The starting design is a 63-residue minibinder that lays a β-sheet and its C-terminal tail against a largely helical surface of the ribonuclease VapC from Phyllobacteriaceae. All structures and binding effects described here are predicted by computation, not measured in the laboratory.

Target sequence: MTAYLFDTSVLSATAPGKPPLPPNAAAWLLQQTGNLFVPAFALHELRRGIAKLDRSGATAKALTLMAWLQGITTDYSAEILPIDAAVALEAGLMEDAATAAGSHPGLADILIAATAKANSLTLLTGNLRHFQPLGVPCLNPLTL

Starting design: MTAEELAERFKRRLKLDFEVLKARRFTSAGGEPRLAVLARDGDSLRIYTFKILGEDKARRVAL

Here is the predicted structure of the unmutated complex.
């Protein structure tokens, strides 16, 4: 049974106020329940985005999203995968390999891809091109 | 009881307003029983997920 890691793009697509999921994506994600994991760095990215909304005056939206994010950290603690030593070592190798191949992926993408690789997960992303140079199994569930 | 029948029971108890299309019981990575519901909510398809706390008791969760 394959297990999957959300990147921030797919995780944020499930947030309050987002457009409904495409029917094929919704049906597919239902079948994967129990095998879906969250990289700790996605929490960093979501928290940064919420802070930006609040600073820009979108305070009601920021409060709604913060409650949603807090719910994830409370109720999905076992599904949140840390940047531990194994992930960090994989990230270092992955970054060097990307540099040697002439790519310059951002550190966020490297950390998320390394989380997937170190935990033998397939990455769910709306940004397939961002992760192509990092060589991890990916798919975009939103286009199924 | 089917997963869909459980979803209807939780919907009623939590006073939620969506149409249950399909449901699936699963166990979280932490060993907790949960119910995922594919729902029509107005003209939208969404997944609503619940912690199963008892036959008539649930709490909605974010994913």
């Amino acid at each position: 049974m394959t297990a999957y890691l959300f990147d921030t793009s797919v995780l944020s697509a499930t947030a309050p106020g987002k457009p409904p999921l495409p029917p094929n994506a919704a049906a597919w994600l239902l079948q994967q329940t129990g095998n879906l994991f969250v990289p700790a760095f996605a929490l960093h990215e979501l928290r940064r985005g919420i802070a930006k909304l609040d600073r820009s005056g979108a305070t009601a939206k920021a409060l709604t999203l913060m409650a949603w994010l807090q719910g994830i950290t409370t109720d999905y603690s076992a599904e949140i995968l840390p940047i531990d030593a194994a992930v960090a070592l994989e990230a270092g190798l992955m970054e060097d390999a990307a540099t040697a191949a002439g790519s310059h992926p951002g550190l966020a993408d490297i950390l998320i891809a390394a989380t997937a690789k170190a935990n033998s997960l397939t990455l769910l992303t709306g940004n397939l091109r961002h992760f192509q140079p990092l060589g991890v199994p990916c798919l975009n569930p939103l286009t199924l | 009881m089917t997963a869909e029948e459980l979803a209807e029971r939780f919907k009623r108890r939590l006073k939620l307003d969506f149409e249950v299309l399909k449901a699936r019981r699963f166990t979280s990575a932490g060993g907790e029983p949960r119910l995922a519901v594919l729902a029509r909510d107005g003209d939208s398809l969404r997944i609503y997920t619940f912690k199963i706390l008892g036959e008539d008791k649930a709490r909605r969760v974010a994913l």

Binder residues Ala36, Leu38, Leu45 and Ile47 cover the target's surface from Pro23 to Thr33, while binder Arg24 and Phe26 lie at the Thr33 end of that stretch. Binder Arg34, Lys51, Arg59 and the tail gather around target Asp75 and Tyr76. Each step mutates the binder and is compared with the reference, the best design up to that point.

Step 1 combines p.Ser44Asp and p.Leu63Met. Ser44, in strand 3, rests on target Pro20, and the terminal Leu63 touches target Leu11 and Tyr76. With these mutations, the binder may well bind more avidly in the model, and both are carried forward. Asp44 stays on Pro20, while Met63 trades Leu11 for target Phe6 and retains the backbone hydrogen bond to Tyr76. Flexible methionine may fit this hydrophobic recess better, although the two mutations are not separated.

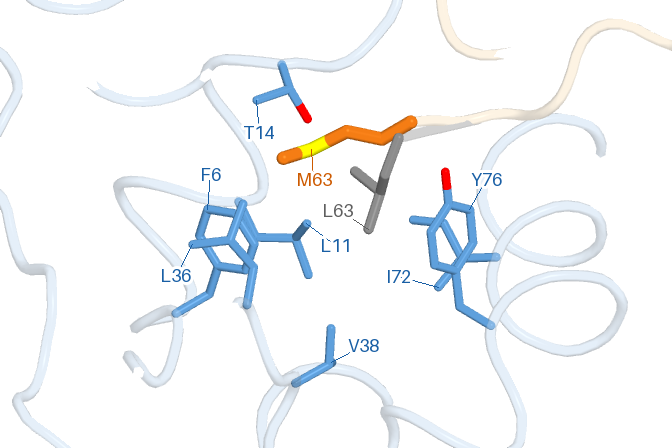
The p.Leu63Met site near target Phe6, Leu11 and Tyr76, with the old side chain in gray, the new one in orange and target residues in blue. Each close-up shows one of several predicted models, with close polar atoms joined by dashes; the text goes by what most predictions agree on, which may be fewer bonds.

Step 2 introduces p.Phe26Leu, p.Lys51Val and p.Val61Ser. Phe26 in strand 1 covers target Thr33 and Gly34, Lys51 in strand 3 forms a salt bridge with target Asp75, and Val61 in the tail lies on Asp75 and Tyr76. The set makes predicted binding much weaker and is dropped. No reliable binding arrangement emerges, possibly because an aromatic ring, a charge pair and a hydrophobic contact are removed together.

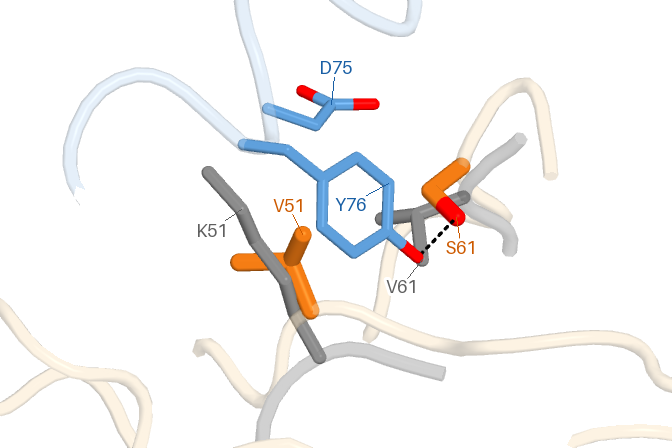
Mutations p.Val61Ser and p.Lys51Val beside target Asp75 and Tyr76.

Step 3 pairs p.Phe26Gln, at the contact with target Thr33 and Gly34, with p.Ile47Pro, in a strand 3 residue that sits against target Ala26, Leu29 and Leu30. In terms of predicted binding, the pair presumably leaves the binder far inferior to the reference. Gln26 hydrogen-bonds to the Gly34 backbone, but Pro47 touches only target Leu21, and binder Arg24 loses several contacts. Proline lacks the amide hydrogen needed for strand pairing and may distort the sheet.

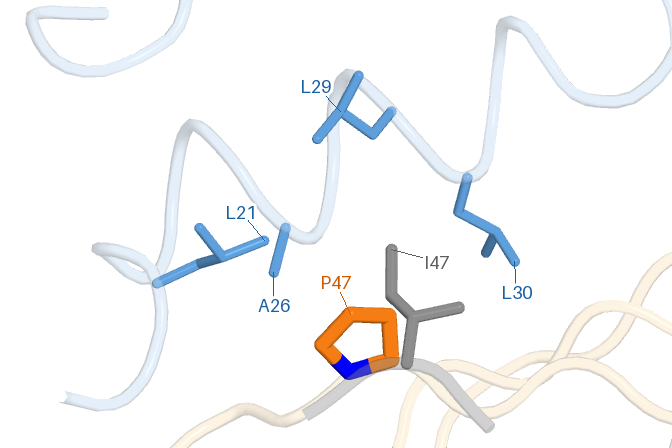
The p.Ile47Pro site with target Leu21, Ala26, Leu29 and Leu30.

Step 4 makes the single mutation p.Ala36Trp in strand 2, where the alanine methyl meets target Thr33. It appears highly detrimental to predicted binding and is rejected. The complex can no longer be modelled with confidence. The sheet probably approaches the target too closely here to admit an indole ring.

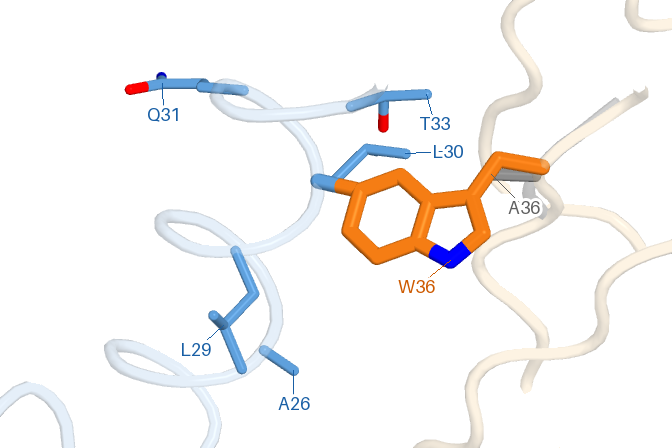
The p.Ala36Trp site facing target Leu29, Leu30 and Thr33.

Step 5 tests p.Leu45Lys and p.Arg59Lys. Leu45 in strand 3 rests on target Pro23, and Arg59 in strand 4 pairs with target Asp75. With both lysines, the binder is expected to bind less avidly, so the reference stands. Lys45 only grazes target Pro20, Leu21 and Pro23, Lys59 finds no lasting partner, and binder Arg46 loses its hydrogen bond to the backbone of target Lys18. A charged side chain is plausibly a poor cover for a proline ring.

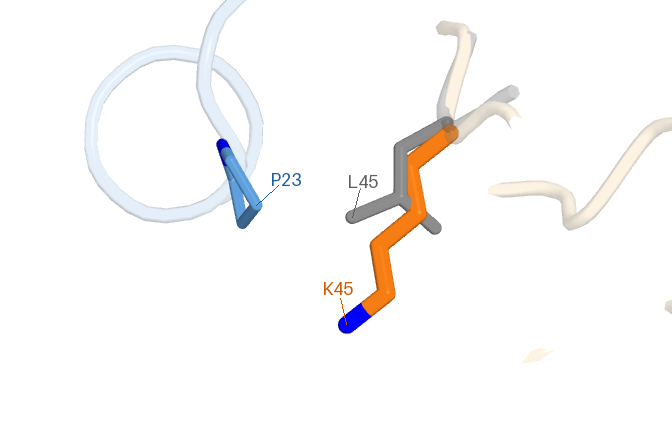
The p.Leu45Lys site next to target Pro23.

Step 6 combines p.Phe26Val, p.Arg34Gly and p.Val61Ile. Phe26 contacts target Thr33 and Gly34, Arg34 in strand 2 hydrogen-bonds to the backbone of target Asp75, and Val61 touches Asp75 and Tyr76. The combination makes computed binding much weaker and is discarded. Its placement on the target is uncertain. Losing the ring may matter, as may putting flexible glycine in a strand, but no single cause can be assigned.

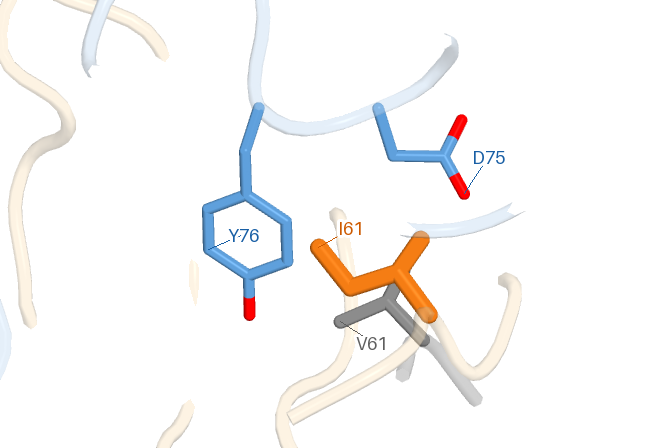
The p.Val61Ile site with target Asp75 and Tyr76.

Step 7 introduces p.Leu45Ile alone, at the contact with target Pro23. For binding, it is predicted to make the binder superior to the reference, and it is adopted. Ile45 remains on Pro23 and binder Leu38 now reaches target Ala27, although the hydrogen bond from binder Arg46 to target Lys18 disappears. β-branched isoleucine favors strand geometry and may seat the sheet better while preserving the hydrophobic contact.

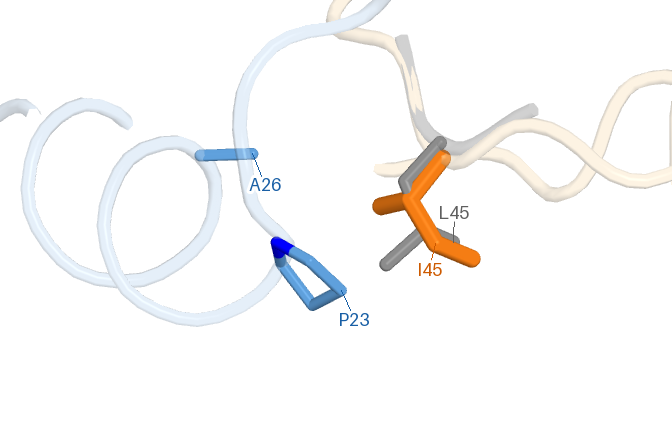
The p.Leu45Ile site near target Pro23 and Ala26.

Step 8 brings together p.Ala29Ser, p.Val37Glu and p.Ala62Tyr. Ala29, in a loop, meets target Ala78 and Glu79; Val37 in strand 2 skims target Leu30; and Ala62 in the tail lightly brushes target residues including Trp68 and Ile72. The trio appears strongly detrimental to modelled binding and is not kept. Ser29 adds a hydrogen bond to Glu79, Tyr62 settles on Trp68 and Glu37 remains marginal, while binder Ile47 loses Leu30. The new contacts may come at the expense of central packing.

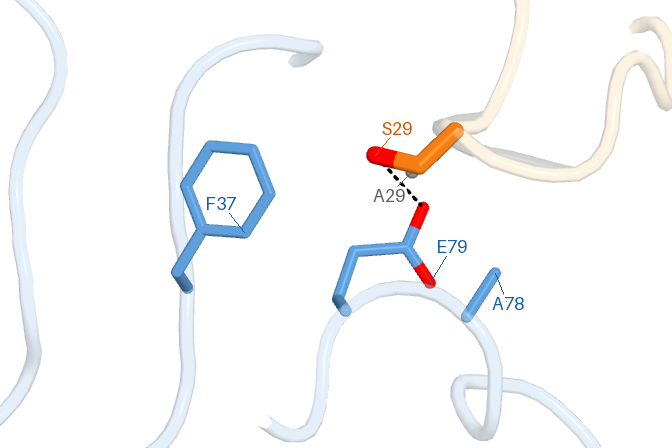
The p.Ala29Ser site with target Phe37, Ala78 and Glu79.

Step 9 applies p.Phe26Gln, p.Thr27Tyr and p.Asp44Met. Phe26 lies over target Thr33 and Gly34, its neighbor Thr27 scarcely reaches Gly34, and Asp44 touches target Pro20. With these mutations, the binder may well bind far less avidly in the prediction, and none is retained. Gln26 again hydrogen-bonds to Gly34, and Tyr27 and Met44 keep their predecessors' contacts. Binder Arg34 gains a salt bridge to target Glu79, but binder Lys51 loses its own to Asp75. A polar amide may be a poor substitute for the phenyl ring.

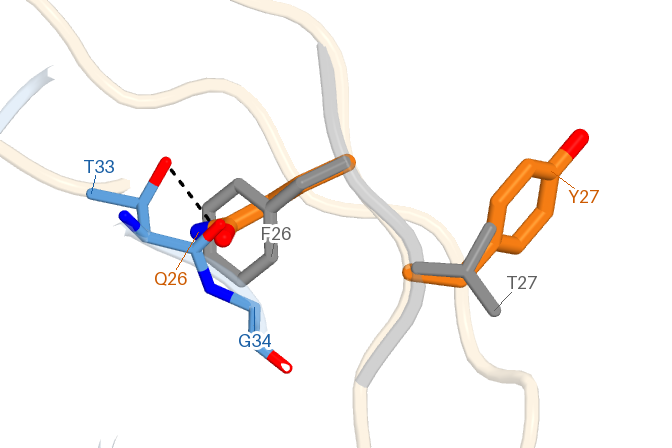
Mutations p.Phe26Gln and p.Thr27Tyr beside target Thr33 and Gly34.

Step 10 alters strand 3 with p.Asp44Gln, p.Ile45Val and p.Ile47Lys. The old residues contact, respectively, target Pro20, Pro23 and the patch formed by Ala26, Leu29 and Leu30. The changes make predicted binding far weaker and are set aside. Gln44 and Val45 preserve the proline contacts, whereas Lys47 touches the two leucines but not Ala26. Bringing a charge onto this nonpolar patch is a likely cost, though not an isolated one.

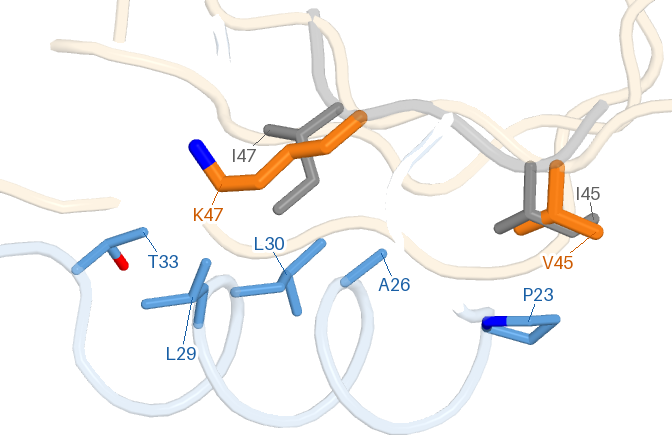
Mutations p.Ile47Lys and p.Ile45Val opposite target Pro23, Ala26, Leu29 and Leu30.

Step 11 combines p.Ile47Phe, on that same patch, with p.Lys51His at the salt bridge to target Asp75 and p.Val61Lys at the contact with Asp75 and Tyr76. In computed binding, the result is far inferior to the reference, which is unchanged. Phe47 shifts to target Leu30 and Thr33, and His51 makes no persistent contact, while Lys61 forms a new salt bridge with Asp75. That bridge seemingly cannot offset the other changes, and the shift of Phe47 suggests that shape matters as well as hydrophobicity.

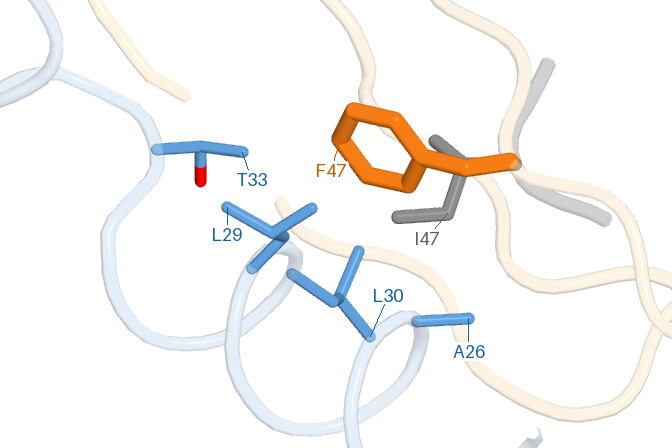
The p.Ile47Phe site with target Ala26, Leu29, Leu30 and Thr33.

Step 12 makes only p.Leu38Lys, in a strand 2 residue that covers target Ala26 and Ala27. The mutation appears very detrimental to predicted binding and is rejected. Lys38 has only glancing contact with target Ala27 and Leu30, and the loosening spreads: binder Arg24, Ile45 and Ile47 lose target Gln31, Pro23 and Leu29, respectively. The alanines offer nothing to compensate a charge, so leucine probably anchors the surrounding packing.

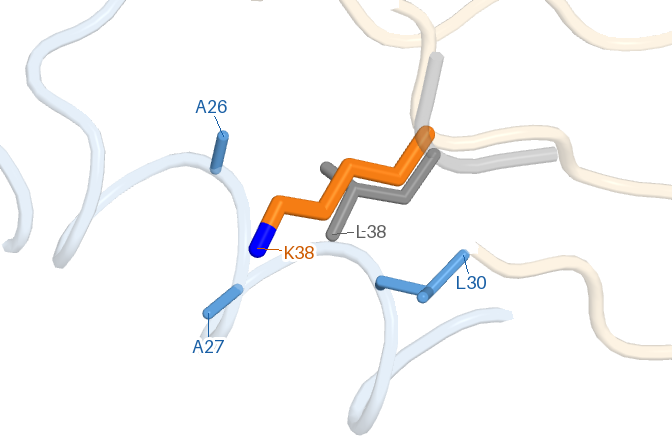
The p.Leu38Lys site facing target Ala26, Ala27 and Leu30.

Step 13 pairs p.Ile45Ser, at target Pro23, with p.Val61Asn, at target Asp75 and Tyr76. With this pair, the binder is expected to bind much less avidly, and the reference is retained. Asn61 keeps both partners and hydrogen bonds form nearby, but Ser45 leaves Pro23 and binder Leu38 loses target Ala27. Small polar side chains likely bury too little nonpolar surface.

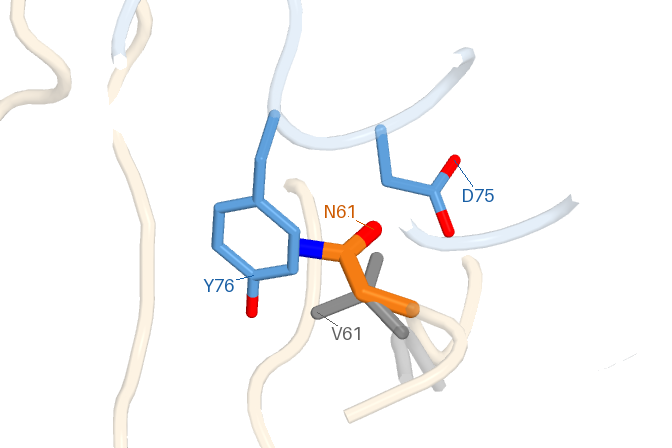
The p.Val61Asn site beside target Asp75 and Tyr76.

Step 14 tests p.Arg59Lys by itself, at the strand 4 salt bridge with target Asp75. It makes predicted binding essentially no different and is not adopted. Lys59 holds no stable contact, so this bridge seems dispensable, perhaps because binder Lys51 also pairs with Asp75. This points to p.Leu45Lys as the likelier cause of the decline in step 5.

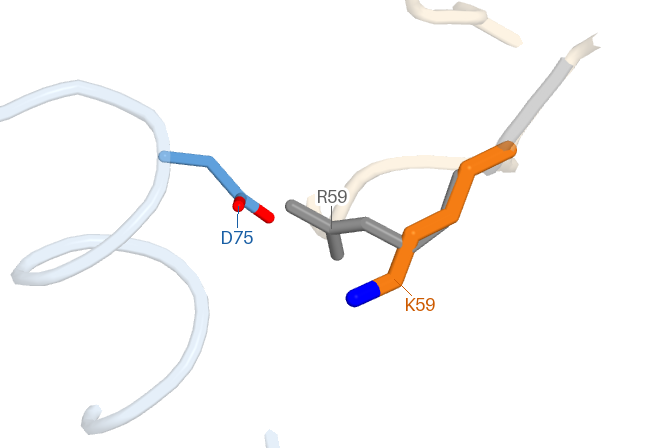
The p.Arg59Lys site near target Asp75.

Step 15 introduces p.Leu38Val and p.Met63Glu. Leu38 contacts target Ala26 and Ala27, and Met63 in this reference nestles among target Phe6, Leu11 and Tyr76. In terms of modelled binding, the pair presumably makes the binder far inferior, and it is dropped. Val38 exchanges Ala27 for target Leu30, while Glu63 loses the backbone hydrogen bond and merely brushes target Thr14, Trp68 and Tyr76. A carboxylate is probably unwelcome in the hydrophobic recess, and the shorter valine may add to the loss.

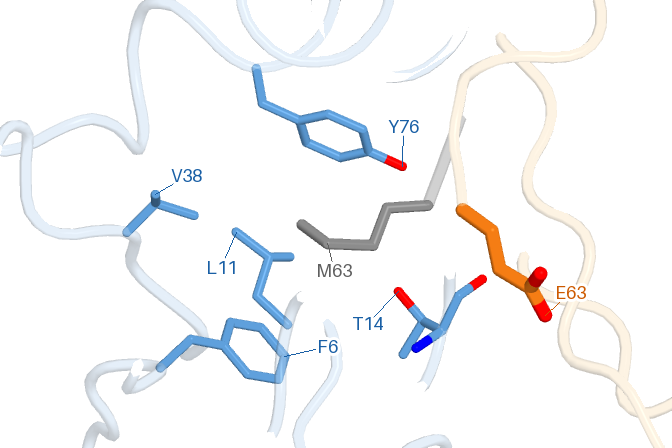
The p.Met63Glu site with target Phe6, Leu11, Thr14 and Tyr76.

Step 16 makes p.Thr27Val in strand 1, where threonine hardly reaches target Gly34. It appears inconsequential for predicted binding, and the reference stays. Val27 is equally peripheral, as might be expected when a hydroxyl becomes a methyl at the edge of an interface.

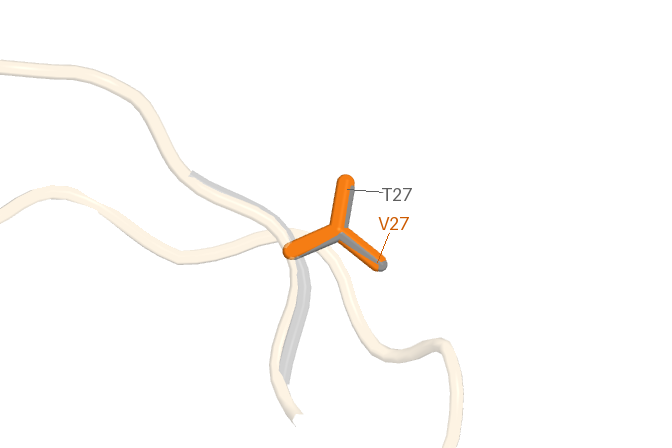
The p.Thr27Val site, with no target residue close enough to be drawn.

Step 17 combines p.Thr27Val with p.Arg60Gln and p.Val61Ile. Thr27 skims target Gly34, Arg60 in strand 4 has no regular target partner, and Val61 rests on target Asp75 and Tyr76. With all three, the binder may well bind more avidly in the model, and it becomes the reference. The mutated positions keep the same contacts, which therefore do not explain the gain. The extra carbon of isoleucine may fill the space beside Tyr76, but an effect of Gln60 cannot be excluded. The decline in step 6 now seems more likely to stem from p.Phe26Val or p.Arg34Gly.

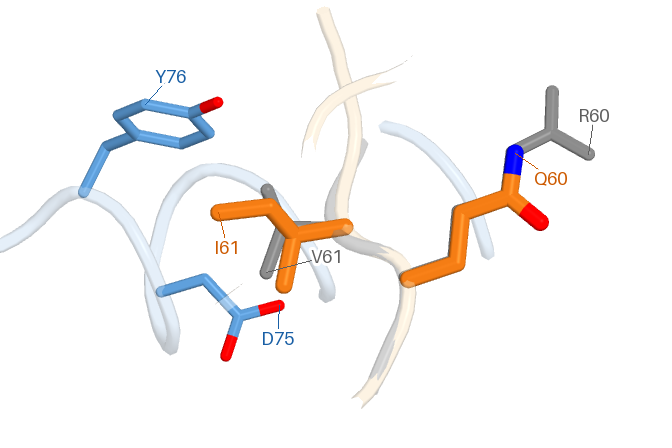
Mutations p.Val61Ile and p.Arg60Gln with target Asp75 and Tyr76.

Step 18 tests p.Ile61Arg, replacing the side chain that lies on target Asp75 and Tyr76. It makes computed binding much weaker and is rejected. Arg61 gains a salt bridge with Asp75 but gives up Tyr76, and distant binder residues Leu38, Asp44 and Ile45 each lose a contact. The long charged side chain may displace the whole sheet.

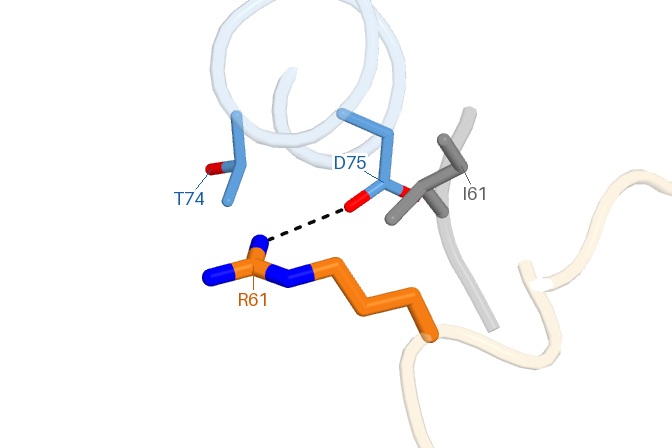
The p.Ile61Arg site near target Thr74 and Asp75, with the old binder laid onto the new pose.

The best design overall is that of step 17, carrying p.Thr27Val, p.Ser44Asp, p.Leu45Ile, p.Arg60Gln, p.Val61Ile and p.Leu63Met. It is predicted to bind far better than the starting design, with a confidently modelled interface.

Final design: MTAEELAERFKRRLKLDFEVLKARRFVSAGGEPRLAVLARDGDDIRIYTFKILGEDKARQIAM

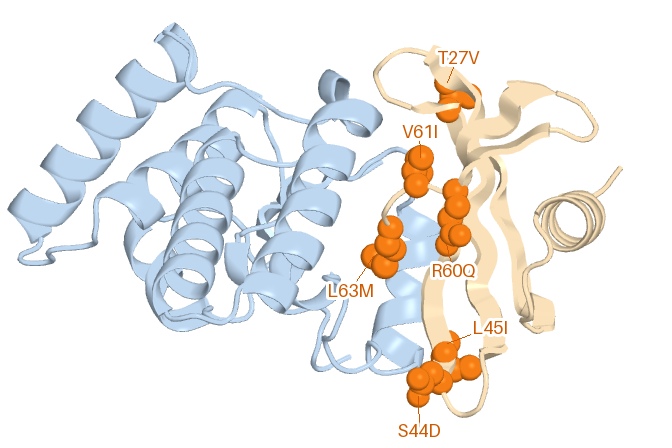
The whole final complex, with the target in pale blue, the binder in pale orange and the side chains that differ from the start as orange spheres.

The predictions favor a close, aliphatic fit to the target's helix from Pro23 to Leu30: binder Leu38 over Ala26 and Ala27, Ile45 on Pro23, and Ile47 against Ala26, Leu29 and Leu30, with a small residue at binder position 36 beside target Thr33. They also favor a hydrophobic tail, with Ile61 on target Tyr76 and Met63 reaching, in the final model, target Thr14, Leu21 and Leu29. Binder Phe26, Arg34 and Lys51 seem worth keeping, although they are only ever replaced alongside other mutations, whereas positions 27 and 59 tolerate conservative changes. The predictions disfavor charge at binder position 38, bulk at 36 and arginine at 61, and less directly polar side chains at 45, 47 and 63. On this target, an added salt bridge or hydrogen bond is not expected to repay the loss of nonpolar packing.